How can a small protein cover a greasy surface while also satisfying the charges around it? This site on an exonuclease domain-containing protein from Oceanospirillales poses that problem: aromatic rings and a nonpolar loop lie among arginines and acidic side chains. In what follows, structures and effects on binding are all inferred by computation, and none is measured.

The target sequence is: MKLICLDLEASGLGPGSYPIEVAWKSTEHECDNFFIDPGSVPGWDFWDDFAEEMHGICRAELHQSGISVTDACDRLNAKLQGQDVISDAWEFDSFWLRRLFEAADRAMMFRLIGLSEVLSPEELIQYRFVCKAQLRRHRAMADVNHILQAIHSVKYSAD

The starting design, a helical minibinder of 83 residues, is: MRFRFRFGNSDERDETMEFFFAMFLFLLRMLEELAEDGIISKEEYKRLIKKLKRAFQEAFNNGDSEDFQEQFMRIYYEILRKQ

Folding the sequences together gives this model.
Amino acid sequence: MKLICLDLEASGLGPGSYPIEVAWKSTEHECDNFFIDPGSVPGWDFWDDFAEEMHGICRAELHQSGISVTDACDRLNAKLQGQDVISDAWEFDSFWLRRLFEAADRAMMFRLIGLSEVLSPEELIQYRFVCKAQLRRHRAMADVNHILQAIHSVKYSAD
Amino acid sequence: MRFRFRFGNSDERDETMEFFFAMFLFLLRMLEELAEDGIISKEEYKRLIKKLKRAFQEAFNNGDSEDFQEQFMRIYYEILRKQ
Repeated sequence: MKLICLDLEASGLGPGSYPIEVAWKSTEHECDNFFIDPGSVPGWDFWDDFAEEMHGICRAELHQSGISVTDACDRLNAKLQGQDVISDAWEFDSFWLRRLFEAADRAMMFRLIGLSEVLSPEELIQYRFVCKAQLRRHRAMADVNHILQAIHSVKYSAD
Repeated sequence: MRFRFRFGNSDERDETMEFFFAMFLFLLRMLEELAEDGIISKEEYKRLIKKLKRAFQEAFNNGDSEDFQEQFMRIYYEILRKQ
């Protein structure tokens, strides 16, 4: 079964926060990963030094390497249109994706779903156990890879 | 569970409360998962849920968003130490 997972890094945990890194990957090995430059969006200036300590992304990287919010949304829609996309932090990723698409004046053309839509309650317990054995990097593509590996482990463990 | 929310202020207030609602839902799910996994007791779960619901309701009703954010971060860091 084809699964698609997405993860975000944000400027911090706060009402003014916004996404700064996006990654997604499918079980068929399609993937993407990019920074978002907040510089052209009025009011995207919230920055949490604690979050920067965790993800290691500095503002200079976003200005140098980030794409615009419109390019980010067009890039996501081009590949993900009509798909169900898994997030393991659905509550926050939903908020940050909405901010991104509103800033770009774009409709989000895919549906974000939580792990409970693809894992049973028992599988979710096993998933969380597998996740404790992983060293999370707090970088979007590395975390997407860890999520997909954990899902695969619980679906295809034939014990 | 149902919450009553105030309506019709600025776009900035609406965005602030949307973020706090995301924080609230996320922490509710984390607490439930910790209790299911046996990392916190059922009694500790009930205490933390009651504290969280009260803090969120006060932020929504009174606009005391700084207190909710502080309570969220304290609960969140307490949970991280147990993992």

Every edit is made to the binder, and each variant is compared with the parent sequence, meaning the best design so far.

## Positions 23 and 26

What does Met23→Glu + Phe26→Met do? The variant ranks far lower, with no reliable bound structure. In the parent sequence, both helix 1 residues rest against target Phe92, and Phe26 also meets target Glu91. A charge beside that ring may be costly, but so may losing the binder's own ring.

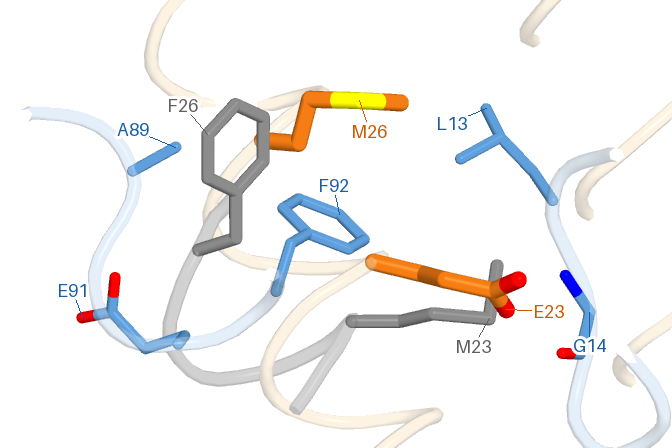
Met23→Glu + Phe26→Met near target Glu91 and Phe92, with old side chains gray, new ones orange and target residues blue. Throughout, dashed lines are the polar contacts of just the one model drawn; the discussion ignores those that don't recur across predictions.

## Position 25

Does the isomer swap Leu25→Ile matter? Predicted affinity falls sharply. Binder Leu25, in helix 1, only grazes target Glu91, yet the isoleucine variant cannot be placed with confidence. The contacts do not explain this.

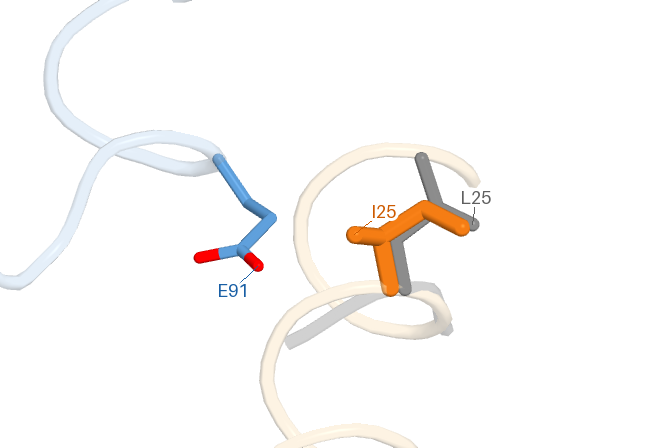
Leu25→Ile, overlaid on the parent's pose, beside target Glu91.

## Positions 16, 23 and 36

How does Thr16→Leu + Met23→Phe + Glu36→Arg fare? It is expected to reduce affinity greatly, and its placement is uncertain. Along helix 1, Thr16 originally touches target Pro15, Met23 meets target Phe92, and Glu36 pairs with target Arg128. Added bulk and charge repulsion are both plausible causes.

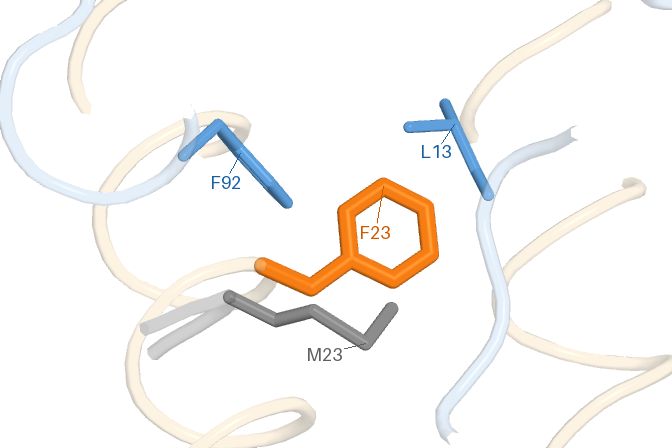
Met23→Phe beside target Leu13 and Phe92.

## Position 23

What about Met23→Trp alone? This ranks far lower, and no dependable pose replaces methionine's fit against target Phe92. Since the glutamate and phenylalanine variants also fall, the position may need a slender, flexible, nonpolar chain.

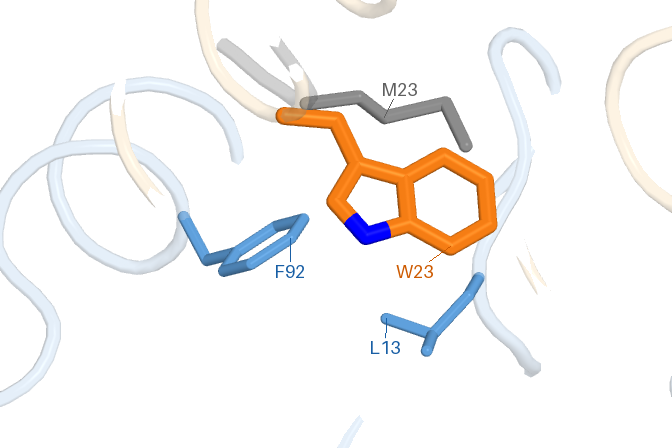
Met23→Trp beside target Leu13 and Phe92.

## Position 33

What follows from Glu33→Trp? Predicted affinity falls, and the binding geometry becomes unclear. Binder Glu33, in helix 1, lies against target Arg128 and forms a salt bridge with it. Tryptophan can stack on arginine, but here that apparently cannot replace an opposite charge.

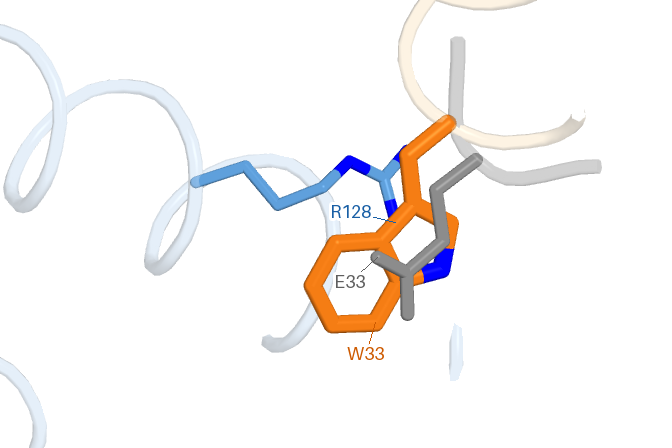
Glu33→Trp beside target Arg128.

## Positions 15, 19 and 77

Where does Glu15→Lys + Phe19→Leu + Tyr77→Ser land? It ranks far lower, without a convincing complex. Phe19 in helix 1 normally spans the target's Leu13, Gly14 and Pro15 loop and its Phe92 and Phe95 rings, so shrinking it may leave a gap. However, binder Glu15 lies near target Arg99, and Tyr77 in helix 3 leans on target Phe50, so any of the edits could contribute.

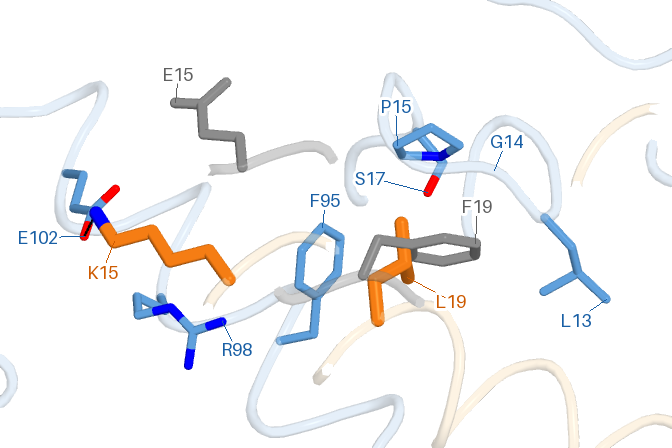
Glu15→Lys + Phe19→Leu near target Leu13, Pro15, Phe95 and Arg98.

## Positions 15, 36 and 72

What is the effect of Glu15→Asp + Glu36→Leu + Phe72→Leu? Predicted affinity is about the same, and the parent sequence stays. Binder Asp15 trades glutamate's faint contacts for a salt bridge with target Arg98, though it nears the like-charged target Glu102. Binder Arg13 now pairs with that glutamate while lying against the like-charged Arg98. Meanwhile, binder Leu36 gives up the salt bridge to target Arg128, and Leu72 in helix 3 loses a light touch on target Phe92. Gains and losses may cancel.

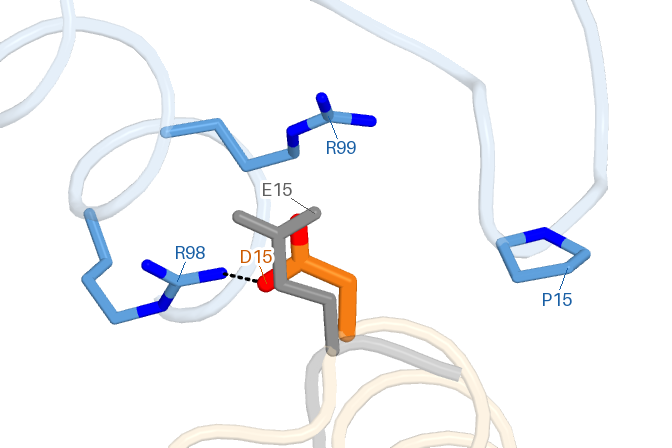
Glu15→Asp near target Pro15, Arg98 and Arg99.

## Positions 20, 29 and 37

How does Phe20→Ile + Arg29→Asn + Asp37→Tyr compare? Predicted affinity falls steeply, leaving the pose unresolved. In the parent's helix 1, Phe20 covers target Pro15 and Asp37 pairs with target Arg128. Binder Arg29 forms a hydrogen bond to the backbone of target Asp88 and a salt bridge with target Glu91. Short, neutral asparagine is unlikely to do both, although its effect is not isolated.

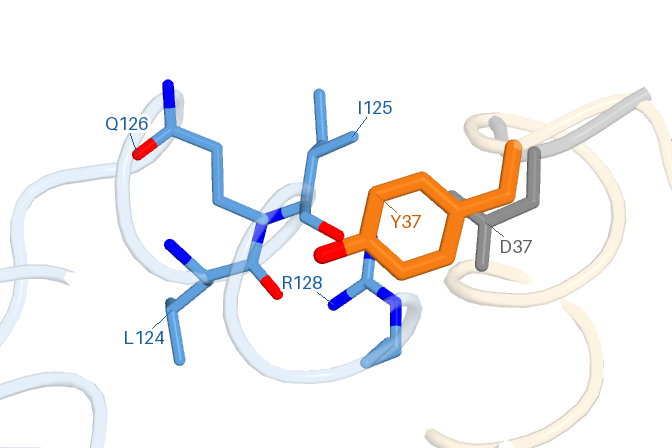
Asp37→Tyr, overlaid on the parent's pose, near target Ile125 and Arg128.

## Positions 26, 37 and 77

What happens with Phe26→Leu + Asp37→Ala + Tyr77→Gln? The variant ranks far lower and yields no trustworthy complex. It removes the rings that meet target Phe92 and Phe50, along with an acid facing target Arg128. Lost packing, lost charge pairing or both could be responsible.

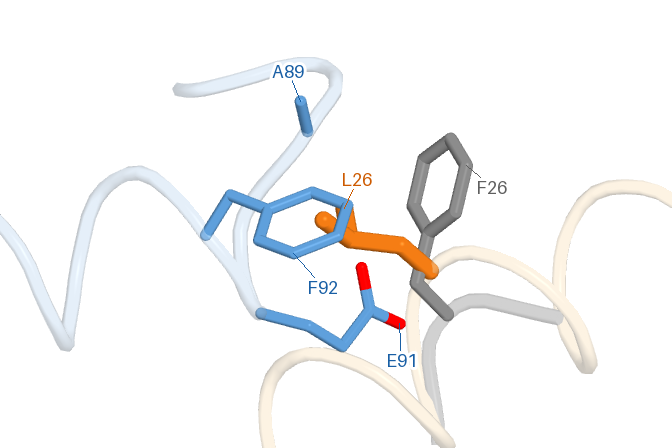
Phe26→Leu, overlaid on the parent's pose, near target Ala89, Glu91 and Phe92.

## Positions 25, 26 and 36

And Leu25→Ile + Phe26→Ser + Glu36→Gln? These edits are expected to reduce affinity greatly, and no clear pose emerges. Serine is probably too small to cover target Glu91 and Phe92, and glutamine cannot form a salt bridge with target Arg128. Yet Leu25→Ile alone already ranks far lower, so neither explanation is required.

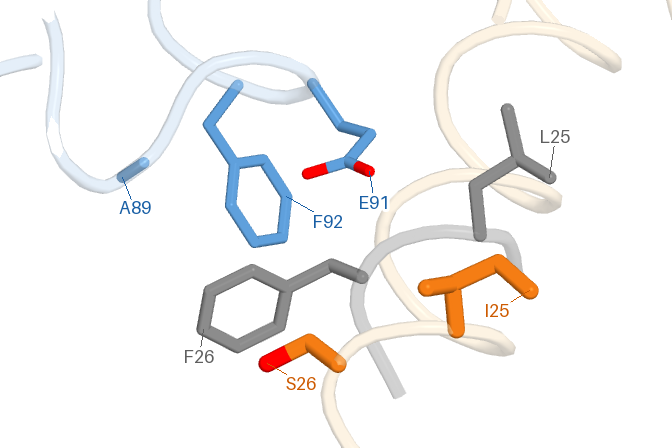
Leu25→Ile + Phe26→Ser near target Ala89, Glu91 and Phe92.

## Positions 1 and 69

What does Met1→Asn + Gln69→Tyr do? It ranks higher and becomes the parent sequence. In helix 3, Gln69 merely brushes target Leu13 and Pro15, whereas Tyr69 forms a hydrogen bond to the Leu13 backbone. Binder Phe19 also gains contact with target Trp96. Position 1, in a loop, has no lasting target contact either way, so tyrosine's longer reach is the likelier cause, though it is not tested alone.

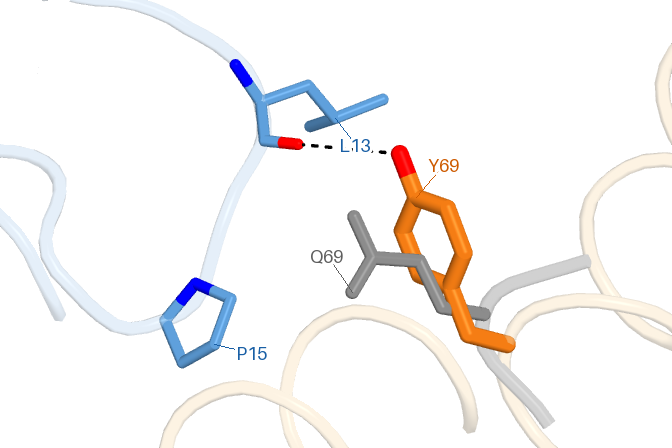
Gln69→Tyr beside target Leu13 and Pro15.

## Position 15

How does this parent sequence respond to Glu15→Leu? Predicted affinity falls sharply, and the binder's placement is in doubt. Its Glu15 now forms a salt bridge with target Arg99, which leucine cannot keep. Together with the earlier aspartate and lysine variants, this suggests that an acid suits the neighboring target arginines.

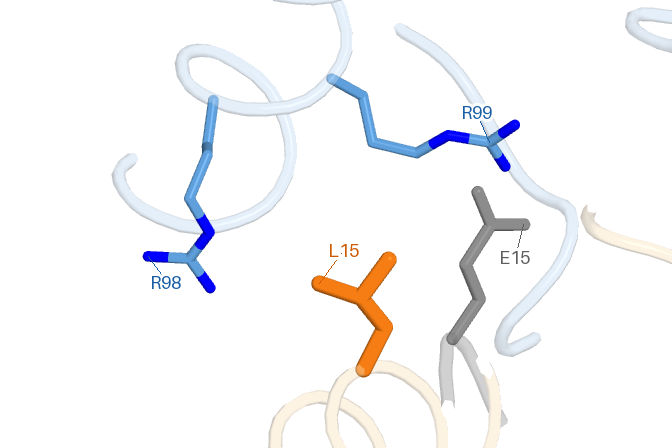
Glu15→Leu near target Arg98 and Arg99.

## Position 39

Does the isomer swap Ile39→Leu matter? Predicted affinity rises, and the edit is carried forward. This loop position only skims target Lys132, before and after. Elsewhere, binder Arg29 settles against target Glu91, while binder Phe19 loses its contact with target Trp96. A subtle repositioning is possible, but the local contact offers no explanation.

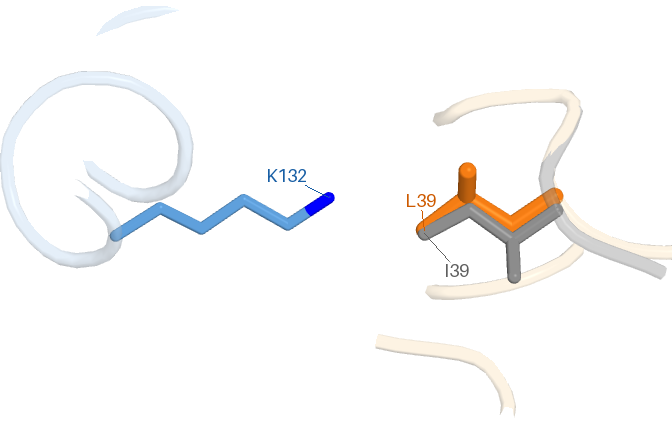
Ile39→Leu beside target Lys132.

## Position 18

What comes of Glu18→Asp? The rank is essentially unchanged, so the parent sequence is retained. The shorter helix 1 acid still touches target Phe95 and pairs with target Arg98, now also resting against that arginine. Binder Met23 gains contact with target Leu13, while binder Arg29 loses its packing against target Glu91. Either acid's length seems adequate.

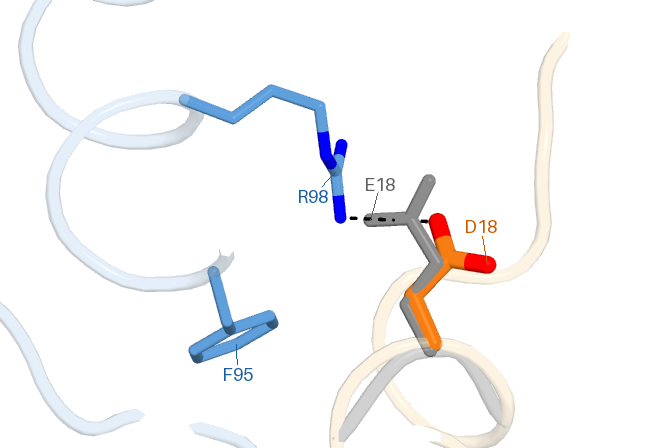
Glu18→Asp beside target Phe95 and Arg98.

## Position 22

How does Ala22→Asp fare? It ranks far lower, with no credible bound arrangement. Ala22, in helix 1, sits just within reach of target Glu91, Phe92 and Phe95. Aspartate would probably bury a charge between the rings, close to another acid.

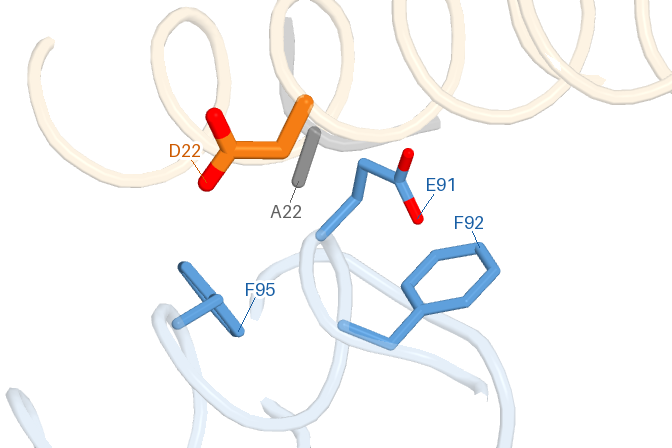
Ala22→Asp, overlaid on the parent's pose, near target Glu91, Phe92 and Phe95.

## Positions 18, 25 and 26

What happens with Glu18→Asp + Leu25→Asn + Phe26→Tyr? The combination is expected to enhance affinity and becomes the parent sequence. Binder Tyr26 preserves the ring's contacts with target Glu91 and Phe92 and extends to target Ala89. Binder Asp18 again keeps its salt bridge and lies against target Arg98, while Asn25 only grazes target Glu91, which Leu25 had come to press against. Since Glu18→Asp alone changes little, tyrosine is a tempting explanation, but asparagine or the combination could matter too.

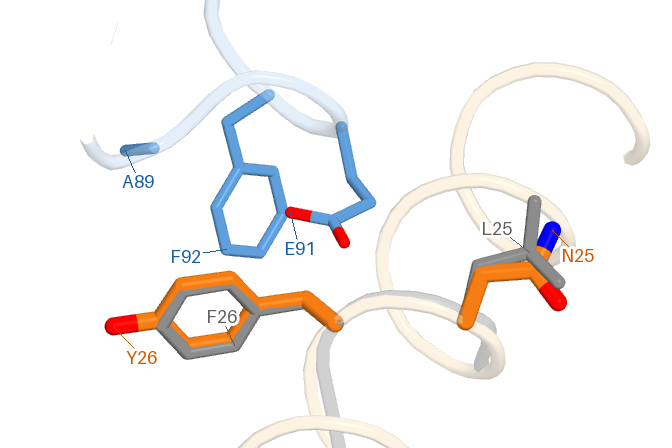
Leu25→Asn + Phe26→Tyr near target Ala89, Glu91 and Phe92.

## What the target asks of a binder

The best design carries Met1→Asn + Glu18→Asp + Leu25→Asn + Phe26→Tyr + Ile39→Leu + Gln69→Tyr. It ranks far higher than the start, and its interface is predicted with confidence.

Its sequence is: NRFRFRFGNSDERDETMDFFFAMFNYLLRMLEELAEDGLISKEEYKRLIKKLKRAFQEAFNNGDSEDFYEQFMRIYYEILRKQ

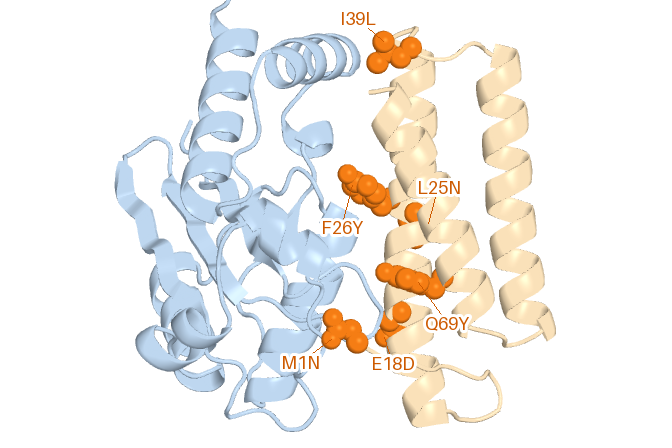
The whole final complex, with the target pale blue, the binder pale orange and side chains that differ from the start as orange spheres.

The predictions favor a nonpolar center on binder helix 1. Aromatic Phe19 bridges the target's loop and its Phe92 and Phe95, binder Thr16 and Phe20 cover target Pro15, and flexible Met23 meets target Leu13 and Phe92. Position 26 appears to want a ring, with tyrosine in the best design. From helix 3, Tyr69 reaches the backbone of target Leu13, while Met73 and Tyr76 lie against the same residue.

Around this center, the predictions favor complementary charges: binder acids at 15 and 18 for target Arg99 and Arg98, binder Arg29 for target Glu91 and the Asp88 backbone, and binder acids at 33, 36 and 37 for target Arg128, although the acid at 36 seems dispensable. Leucine is preferred to isoleucine at 39, for unclear reasons. The predictions argue against acids at 22 or 23, bulky rings at 23, isoleucine at 25, and removing the acids at 15 or 33.